The target is a PqqD family protein from an unclassified Rathayibacter.

Target sequence: MTTVDPGALDHAVWARSDQLAFVEDDTEAVLLDLLSPFPVPLVLKGTAHAIWRRLEHPSTTVEILAGLADEYGVPREVLEEDVLSFLLQLSTADVVHRLPSR

Starting antibody Fv, numbered sequentially along each chain: VH: EVQLVQSGAEVKKPGASVKVSCKASGYTFTDYLISWVRQAPGQRLEWMGYIYPGNGITKYNEKFTGRVTITRDTSASTAYMELSSLRSEDTAVYYCARDLRELLPKPIIILAYWGQGTLVTVSS VL: DIQMTQSPSSLSASVGDRVTITCRASQDIDYALNWYQQKPGKAPKLLLYYFFKRQSGVPSRFSGSGSGTDYTLTISSLQPEDFATYFCQQSKSLPTTFGGGTKVEIK

A model of the two together, with the target as the first chain:
């Protein structure tokens, strides 16, 4: 039986793609795929930028959630679904990668 | 409010072409992919291709290679799909749809907002 | 291309029933699975994206589960307005592809 379980990916390790160039300041990051024949910049702001910053080093879903929960002063549960769905989408788009288990 | 309003129904003969328009409103037109999807009567949805509205770059489903052209007019916030060399099996409802997310380096197709559909009937 | 197979092709259920619809991909799609609802004569409506995430305005009775090649849409308590056809779609690779649909009829 398969169920919706955000905890099933708690220990998934996420890392930034090394194919992307980026610049950032306190409010946003601008990412560019250097291998794309027609590169389109991706601008990360708000929570998306915060997630990107938490990936300066490879991090688990739990570590990302804990860091964001502390930063925003909210319970982890408030962030779980949005953060996980976003990480999965970024992984499909080759912005981040899911690494083998630690 | 995001809206996609499509041009009206078309009746065409085999061998003709059809061009369907999709006028977008309620958001910044150049920030989101527009896809075209069709549905023949009683059949599954079939993705035809997308356009990056800001620079006009397209990607097509190979099933339609050589027959489909997707374009846009940024000043009118309007996307277009043209299908040429029409056959009876091209009879379908054609939809434009806007993607959920702003542009990504590699597009993910999650069709969050849909036009009302345009029936194209191809008959001899 | 990734083939999407839905089952059942149709089902009948009563208001209040729990309904389960399955979708199988021909290869691993790594959670990149979306669900749509389509009522007769209307455009599809996005329900869930990335297997579990509800689109804004979608009631909580709709939920998704799955991994790998196998995904499930569940309606926990069927309502009269849930009469529709439901489609899955994979976003893993281009061309994005849809399932054949499951028609849900209310007894």

All structures and changes in binding described here were predicted, and none was measured.

The first variant combined light Y31F and light F52T, and it underperformed the starting design in silico. In CDR-L1, F31 kept the tyrosine's contacts with target L9 and L88. In CDR-L2, F52 had rested against target V4, E81, L84 and S85, whereas the small threonine only grazed E81. That lost packing was the likelier cause, though the edits were not separated.

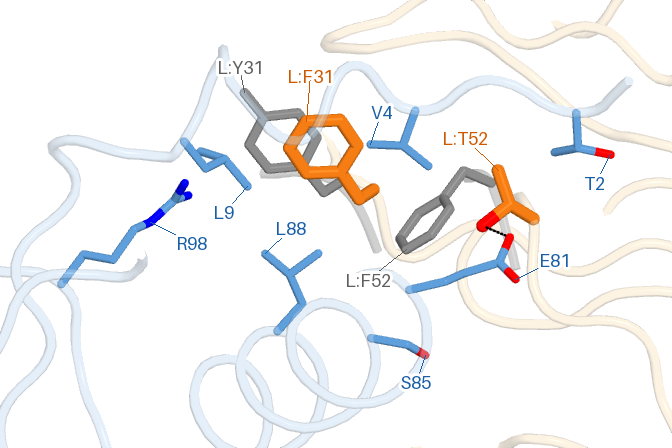
Light Y31F and F52T near target L9, E81 and L88, with old side chains gray, new ones orange and target residues blue. Only one of the repeated predictions is pictured each time, with dashes for its possible hydrogen bonds; the text follows the consensus of the predictions, so the two can differ.

Heavy P105F, in CDR-H3, scored above the starting design and became the incumbent. Proline had touched target L42 and V95; phenylalanine kept both and reached L20, L31 and L32 on the target's strands. The larger side chain probably buried more of this hydrophobic patch.

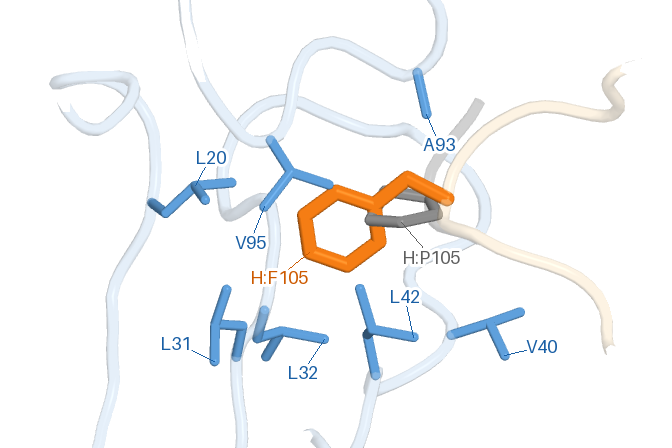
Heavy P105F among target L20, L31, L32, L42 and V95.

Heavy F105Y together with light S91D was less likely to bind, by the model. Tyrosine met target D33 but lost L31, L32 and L42, suggesting that its hydroxyl suited the leucine patch poorly. Light 91, in CDR-L3, only brushed target T92 before and after. Either edit could have been responsible.

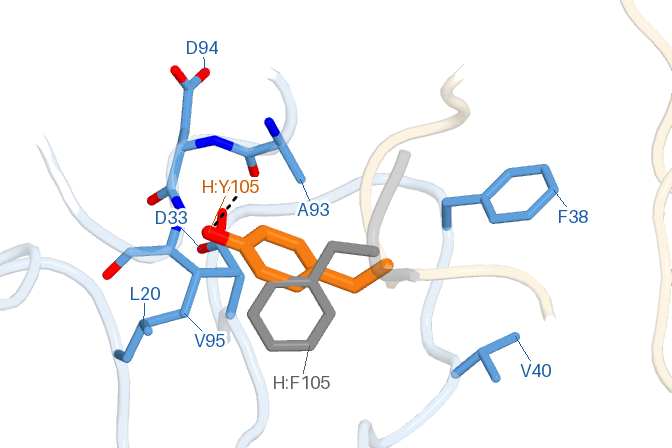
Heavy F105Y near target L20, D33 and V95.

Light S91D alone also scored below the incumbent, so the previous loss could not be pinned on the tyrosine. The faint contact with target T92 was unchanged and offered no explanation.

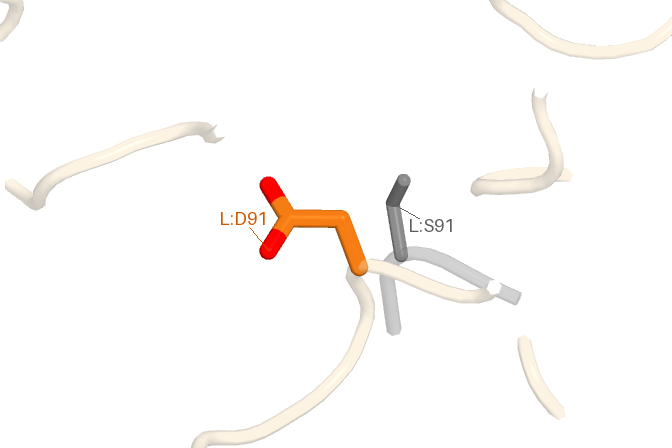
Light S91D, with no target residue close enough to draw.

The pair heavy R101S and light F52L was expected to hurt. In CDR-H3, arginine had lain against target F86 and Q89 and hydrogen-bonded to Q89, which serine scarcely reached. Leucine at light 52 retained target E81 and L84 but exchanged P6 and S85 for V4. Both edits reduced side-chain size along the same target helix, and their costs could not be separated.

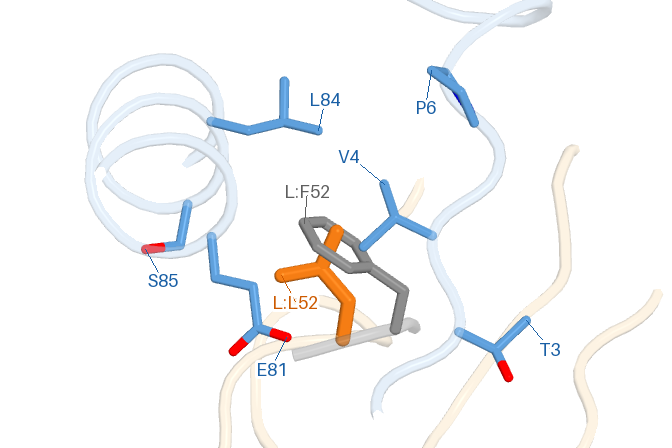
Light F52L near target V4, P6, E81, L84 and S85.

With light F51K, in CDR-L2, the design fell far below the incumbent in silico. Phenylalanine had sat against target D5 and P6, but the variant could not be placed reliably. Despite the nearby aspartate, lysine was apparently a poor substitute for a nonpolar ring.

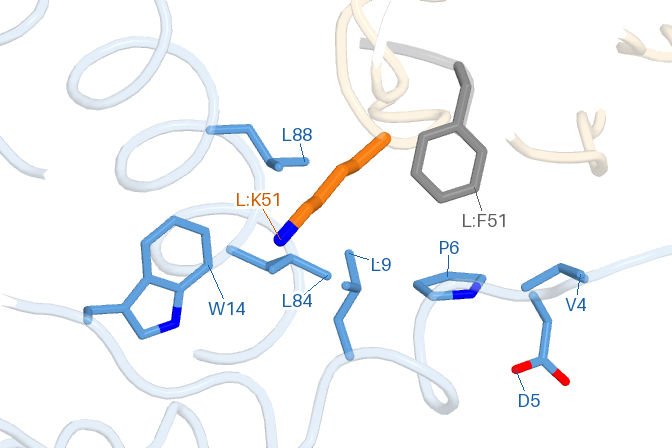
Light F51K, overlaid on the earlier design's pose, near target D5 and P6.

Light Y31R made binding much less likely, by the model. Tyrosine had contacted target L9, L88 and R98, while the arginine variant's position on the target was uncertain. A positive charge between two leucines and another arginine would plausibly be both poorly solvated and repelled.

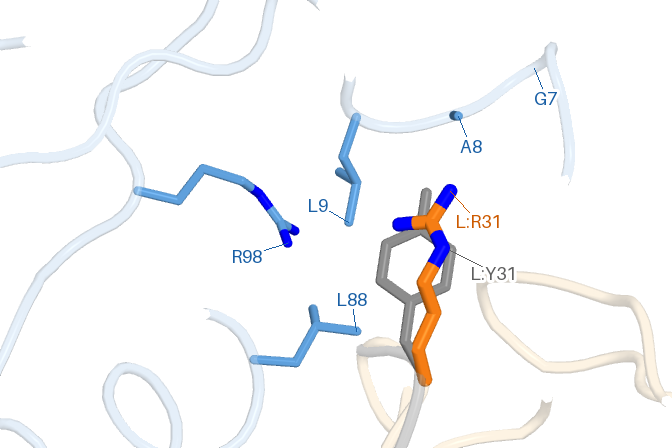
Light Y31R near target L9, L88 and R98.

Light K53R, in CDR-L2, underperformed in silico. Arginine preserved the salt bridges to target E81 and D82 and the contact with S85, but no longer sat snugly against D82. Charge was conserved, so lysine's slimmer tip may simply have fitted better.

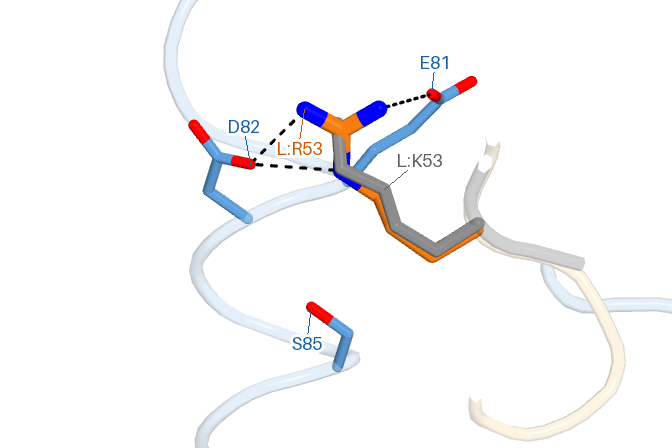
Light K53R beside target E81, D82 and S85.

Light Y31L scored about level with the incumbent and was not kept. Leucine held target L9 and L88 but lost R98. An aliphatic side chain seemed adequate for this largely hydrophobic spot.

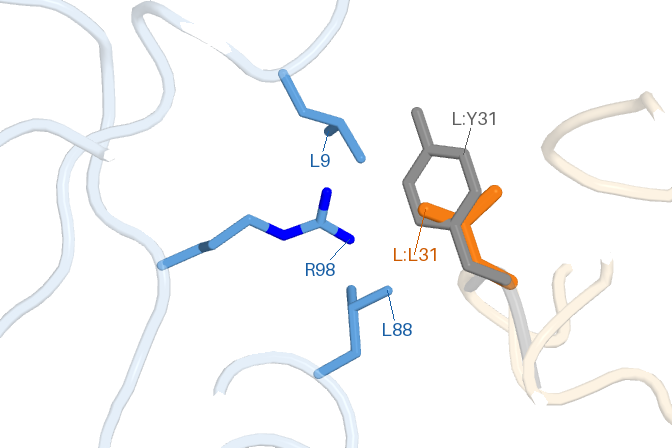
Light Y31L near target L9, L88 and R98.

On its own, light Y31F outperformed the incumbent in silico and replaced it. The ring still met target L9, L88 and R98, so the contacts did not explain the gain; shedding a hydroxyl may have made burial easier. This also pointed to F52T as the liability in the first variant.

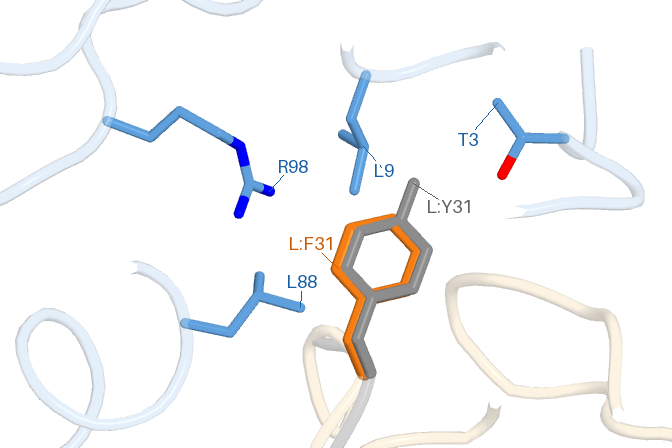
Light Y31F beside target L9, L88 and R98.

Light Y50A, in CDR-L2, was expected neither to help nor to hurt, and was not adopted. Alanine gave up contact with target Q89 and a hydrogen bond to T92, keeping L88 and adding S85. Heavy I110 and light Y49 moved against Q89, perhaps compensating. A modelled hydrogen bond could thus be dispensable.

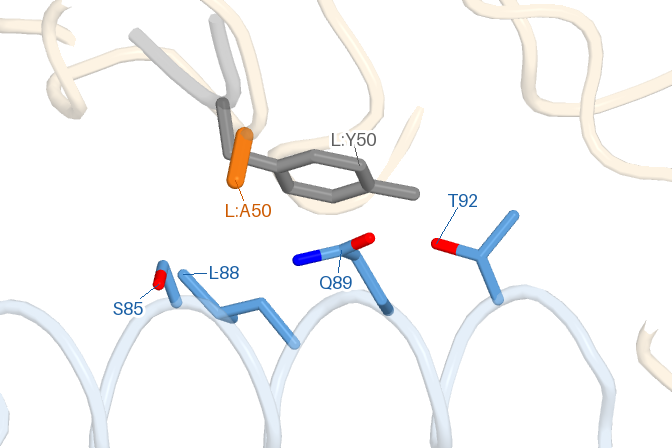
Light Y50A near target S85, L88, Q89 and T92.

Combining heavy L103R with light F51D scored far below the incumbent. Heavy L103, in CDR-H3, had touched target F38, and light F51 had touched target D5 and P6; afterwards no dependable arrangement emerged. Both edits put charges in place of hydrophobic contacts. The F51K result made light 51 a suspect without clearing L103R.

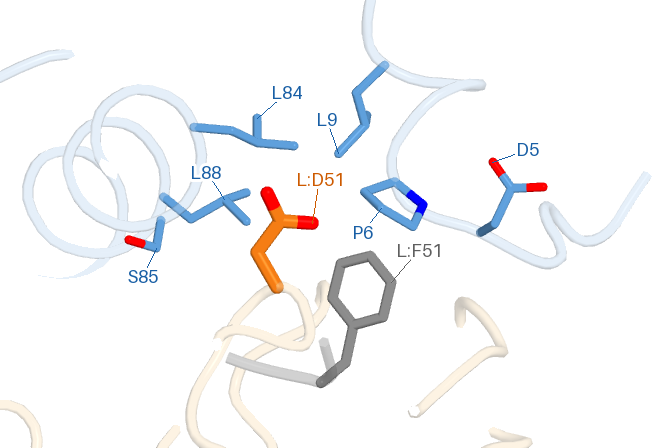
Light F51D, overlaid on the earlier design's pose, near target D5 and P6.

Light F52Y was expected to hurt badly. Phenylalanine had fitted against target P6, E81, L84 and S85, and with one added hydroxyl the complex could no longer be modelled with confidence. The site may have lacked room or a partner for that group.

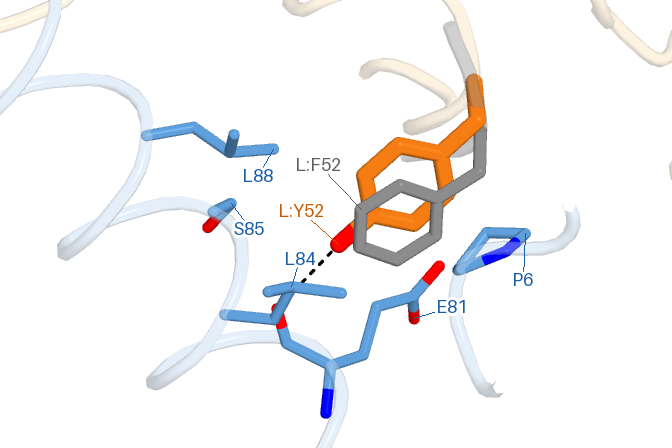
Light F52Y near target P6, E81, L84 and S85.

Heavy N55V with heavy I110T underperformed in silico. In CDR-H2, position 55 went from skimming target P39 and V40 to skimming only V40. In CDR-H3, position 110 lost its slight touch on target Q89, and heavy L104 lost Q89 too. Such marginal contacts explained little, though the edits may have altered loop shape.

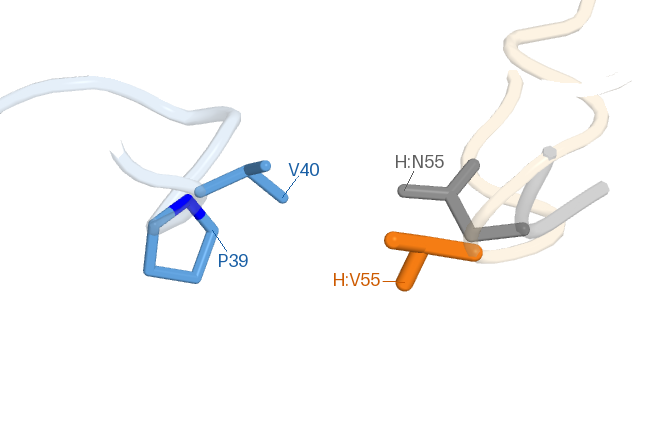
Heavy N55V near target P39 and V40.

Light F31W scored below the incumbent. Tryptophan kept target L9, L88 and R98 and added A8, A12 and W14, while light D28 gained a salt bridge to target R98. However, heavy R101 lost target F86, heavy L104 lost target L90, and light Y50 lost its hydrogen bond to target T92. The bulky ring probably shifted the binder, gaining locally at a cost elsewhere.

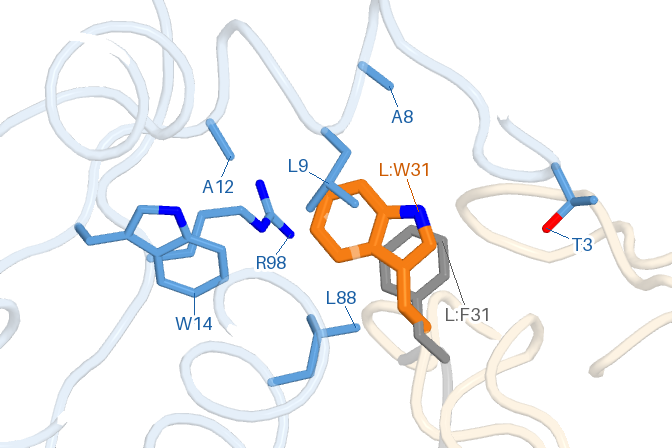
Light F31W among target A8, L9, A12, W14, L88 and R98.

Heavy F105L with light Y49F was more likely to bind, by the model, and became the incumbent. Leucine retained target L20, L31, L42 and V95, giving up L32, D33 and a backbone hydrogen bond to S36. Light 49, in the framework, still only grazed target S85 and Q89. Meanwhile heavy Y52 and L103 gained target V40, and heavy I108 gained target A93. The heavy loops may have seated better, but neither edit could be credited alone.

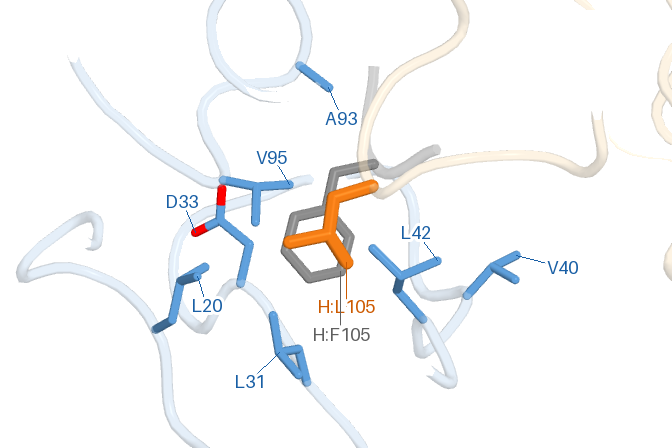
Heavy F105L near target L20, L31, L42 and V95.

Heavy L104W, in CDR-H3, underperformed by a wide margin in silico. Leucine had nestled among target L42, Q89, L90 and A93. Tryptophan kept Q89 and L90 and reached F86, but lost L42 and A93, while heavy Y50 came away from target F38. The indole was probably too large for this niche between helix and strand.

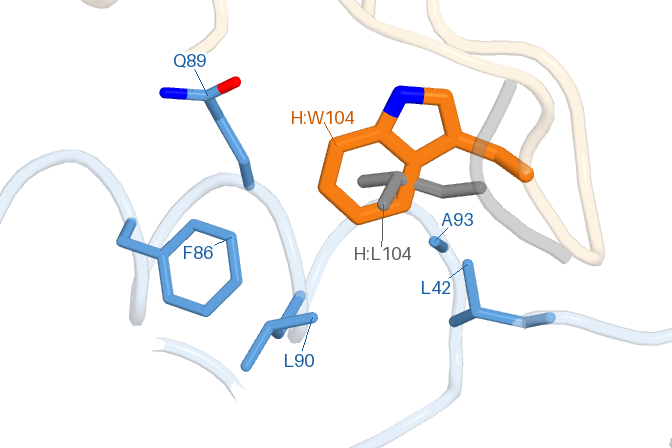
Heavy L104W near target L42, F86, Q89, L90 and A93.

Light K92E, in CDR-L3, was expected to hurt. Both side chains made only a glancing contact with target T92, which left the result unexplained. As with light S91D, added negative charge may have been unwelcome near an acidic target.

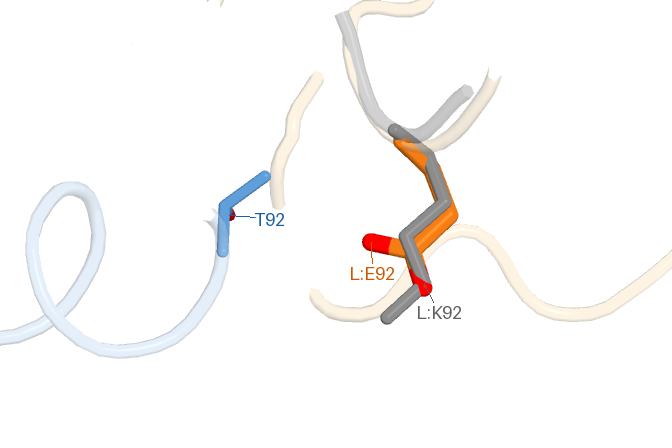
Light K92E near target T92.

The best design overall carried heavy P105L, light Y31F and light Y49F. It far outperformed the starting design in silico, with a confidently predicted interface.

Its sequence: VH: EVQLVQSGAEVKKPGASVKVSCKASGYTFTDYLISWVRQAPGQRLEWMGYIYPGNGITKYNEKFTGRVTITRDTSASTAYMELSSLRSEDTAVYYCARDLRELLLKPIIILAYWGQGTLVTVSS VL: DIQMTQSPSSLSASVGDRVTITCRASQDIDFALNWYQQKPGKAPKLLLFYFFKRQSGVPSRFSGSGSGTDYTLTISSLQPEDFATYFCQQSKSLPTTFGGGTKVEIK

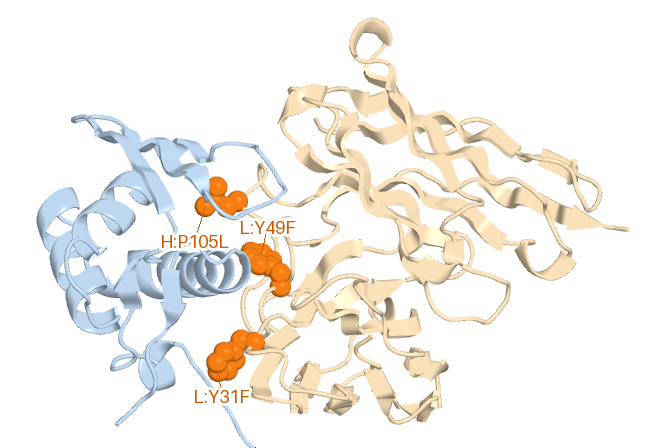
The whole final complex, with the target pale blue, the binder pale orange and side chains that differ from the start as orange spheres.

The predictions favored hydrophobic side chains of well-matched size. In the heavy chain, that meant leucine at 104, against target L42, L90 and A93, and leucine or phenylalanine at 105, on target L20, L31, L42 and V95. In the light chain, they favored phenylalanine at 31, against target L9 and L88, at 51, near the target's N-terminus, and at 52, against target P6 and L84.

Around these, the model retained polar contacts: light K53 with target E81 and D82, heavy R101 with target Q89, light D30 with target R98, and heavy K106 with target D94, the last two untested. Heavy Y50, Y52, I57 and L103 covered target F38 and its loop, while light 50 tolerated alanine.

The predictions argued against positive charge at light 31 or 51, a hydroxyl on the ring at light 52, arginine at light 53, acids at light 91 or 92, and tryptophan at light 31 or heavy 104. Extra bulk was favored only where it fitted without displacing the rest of the interface.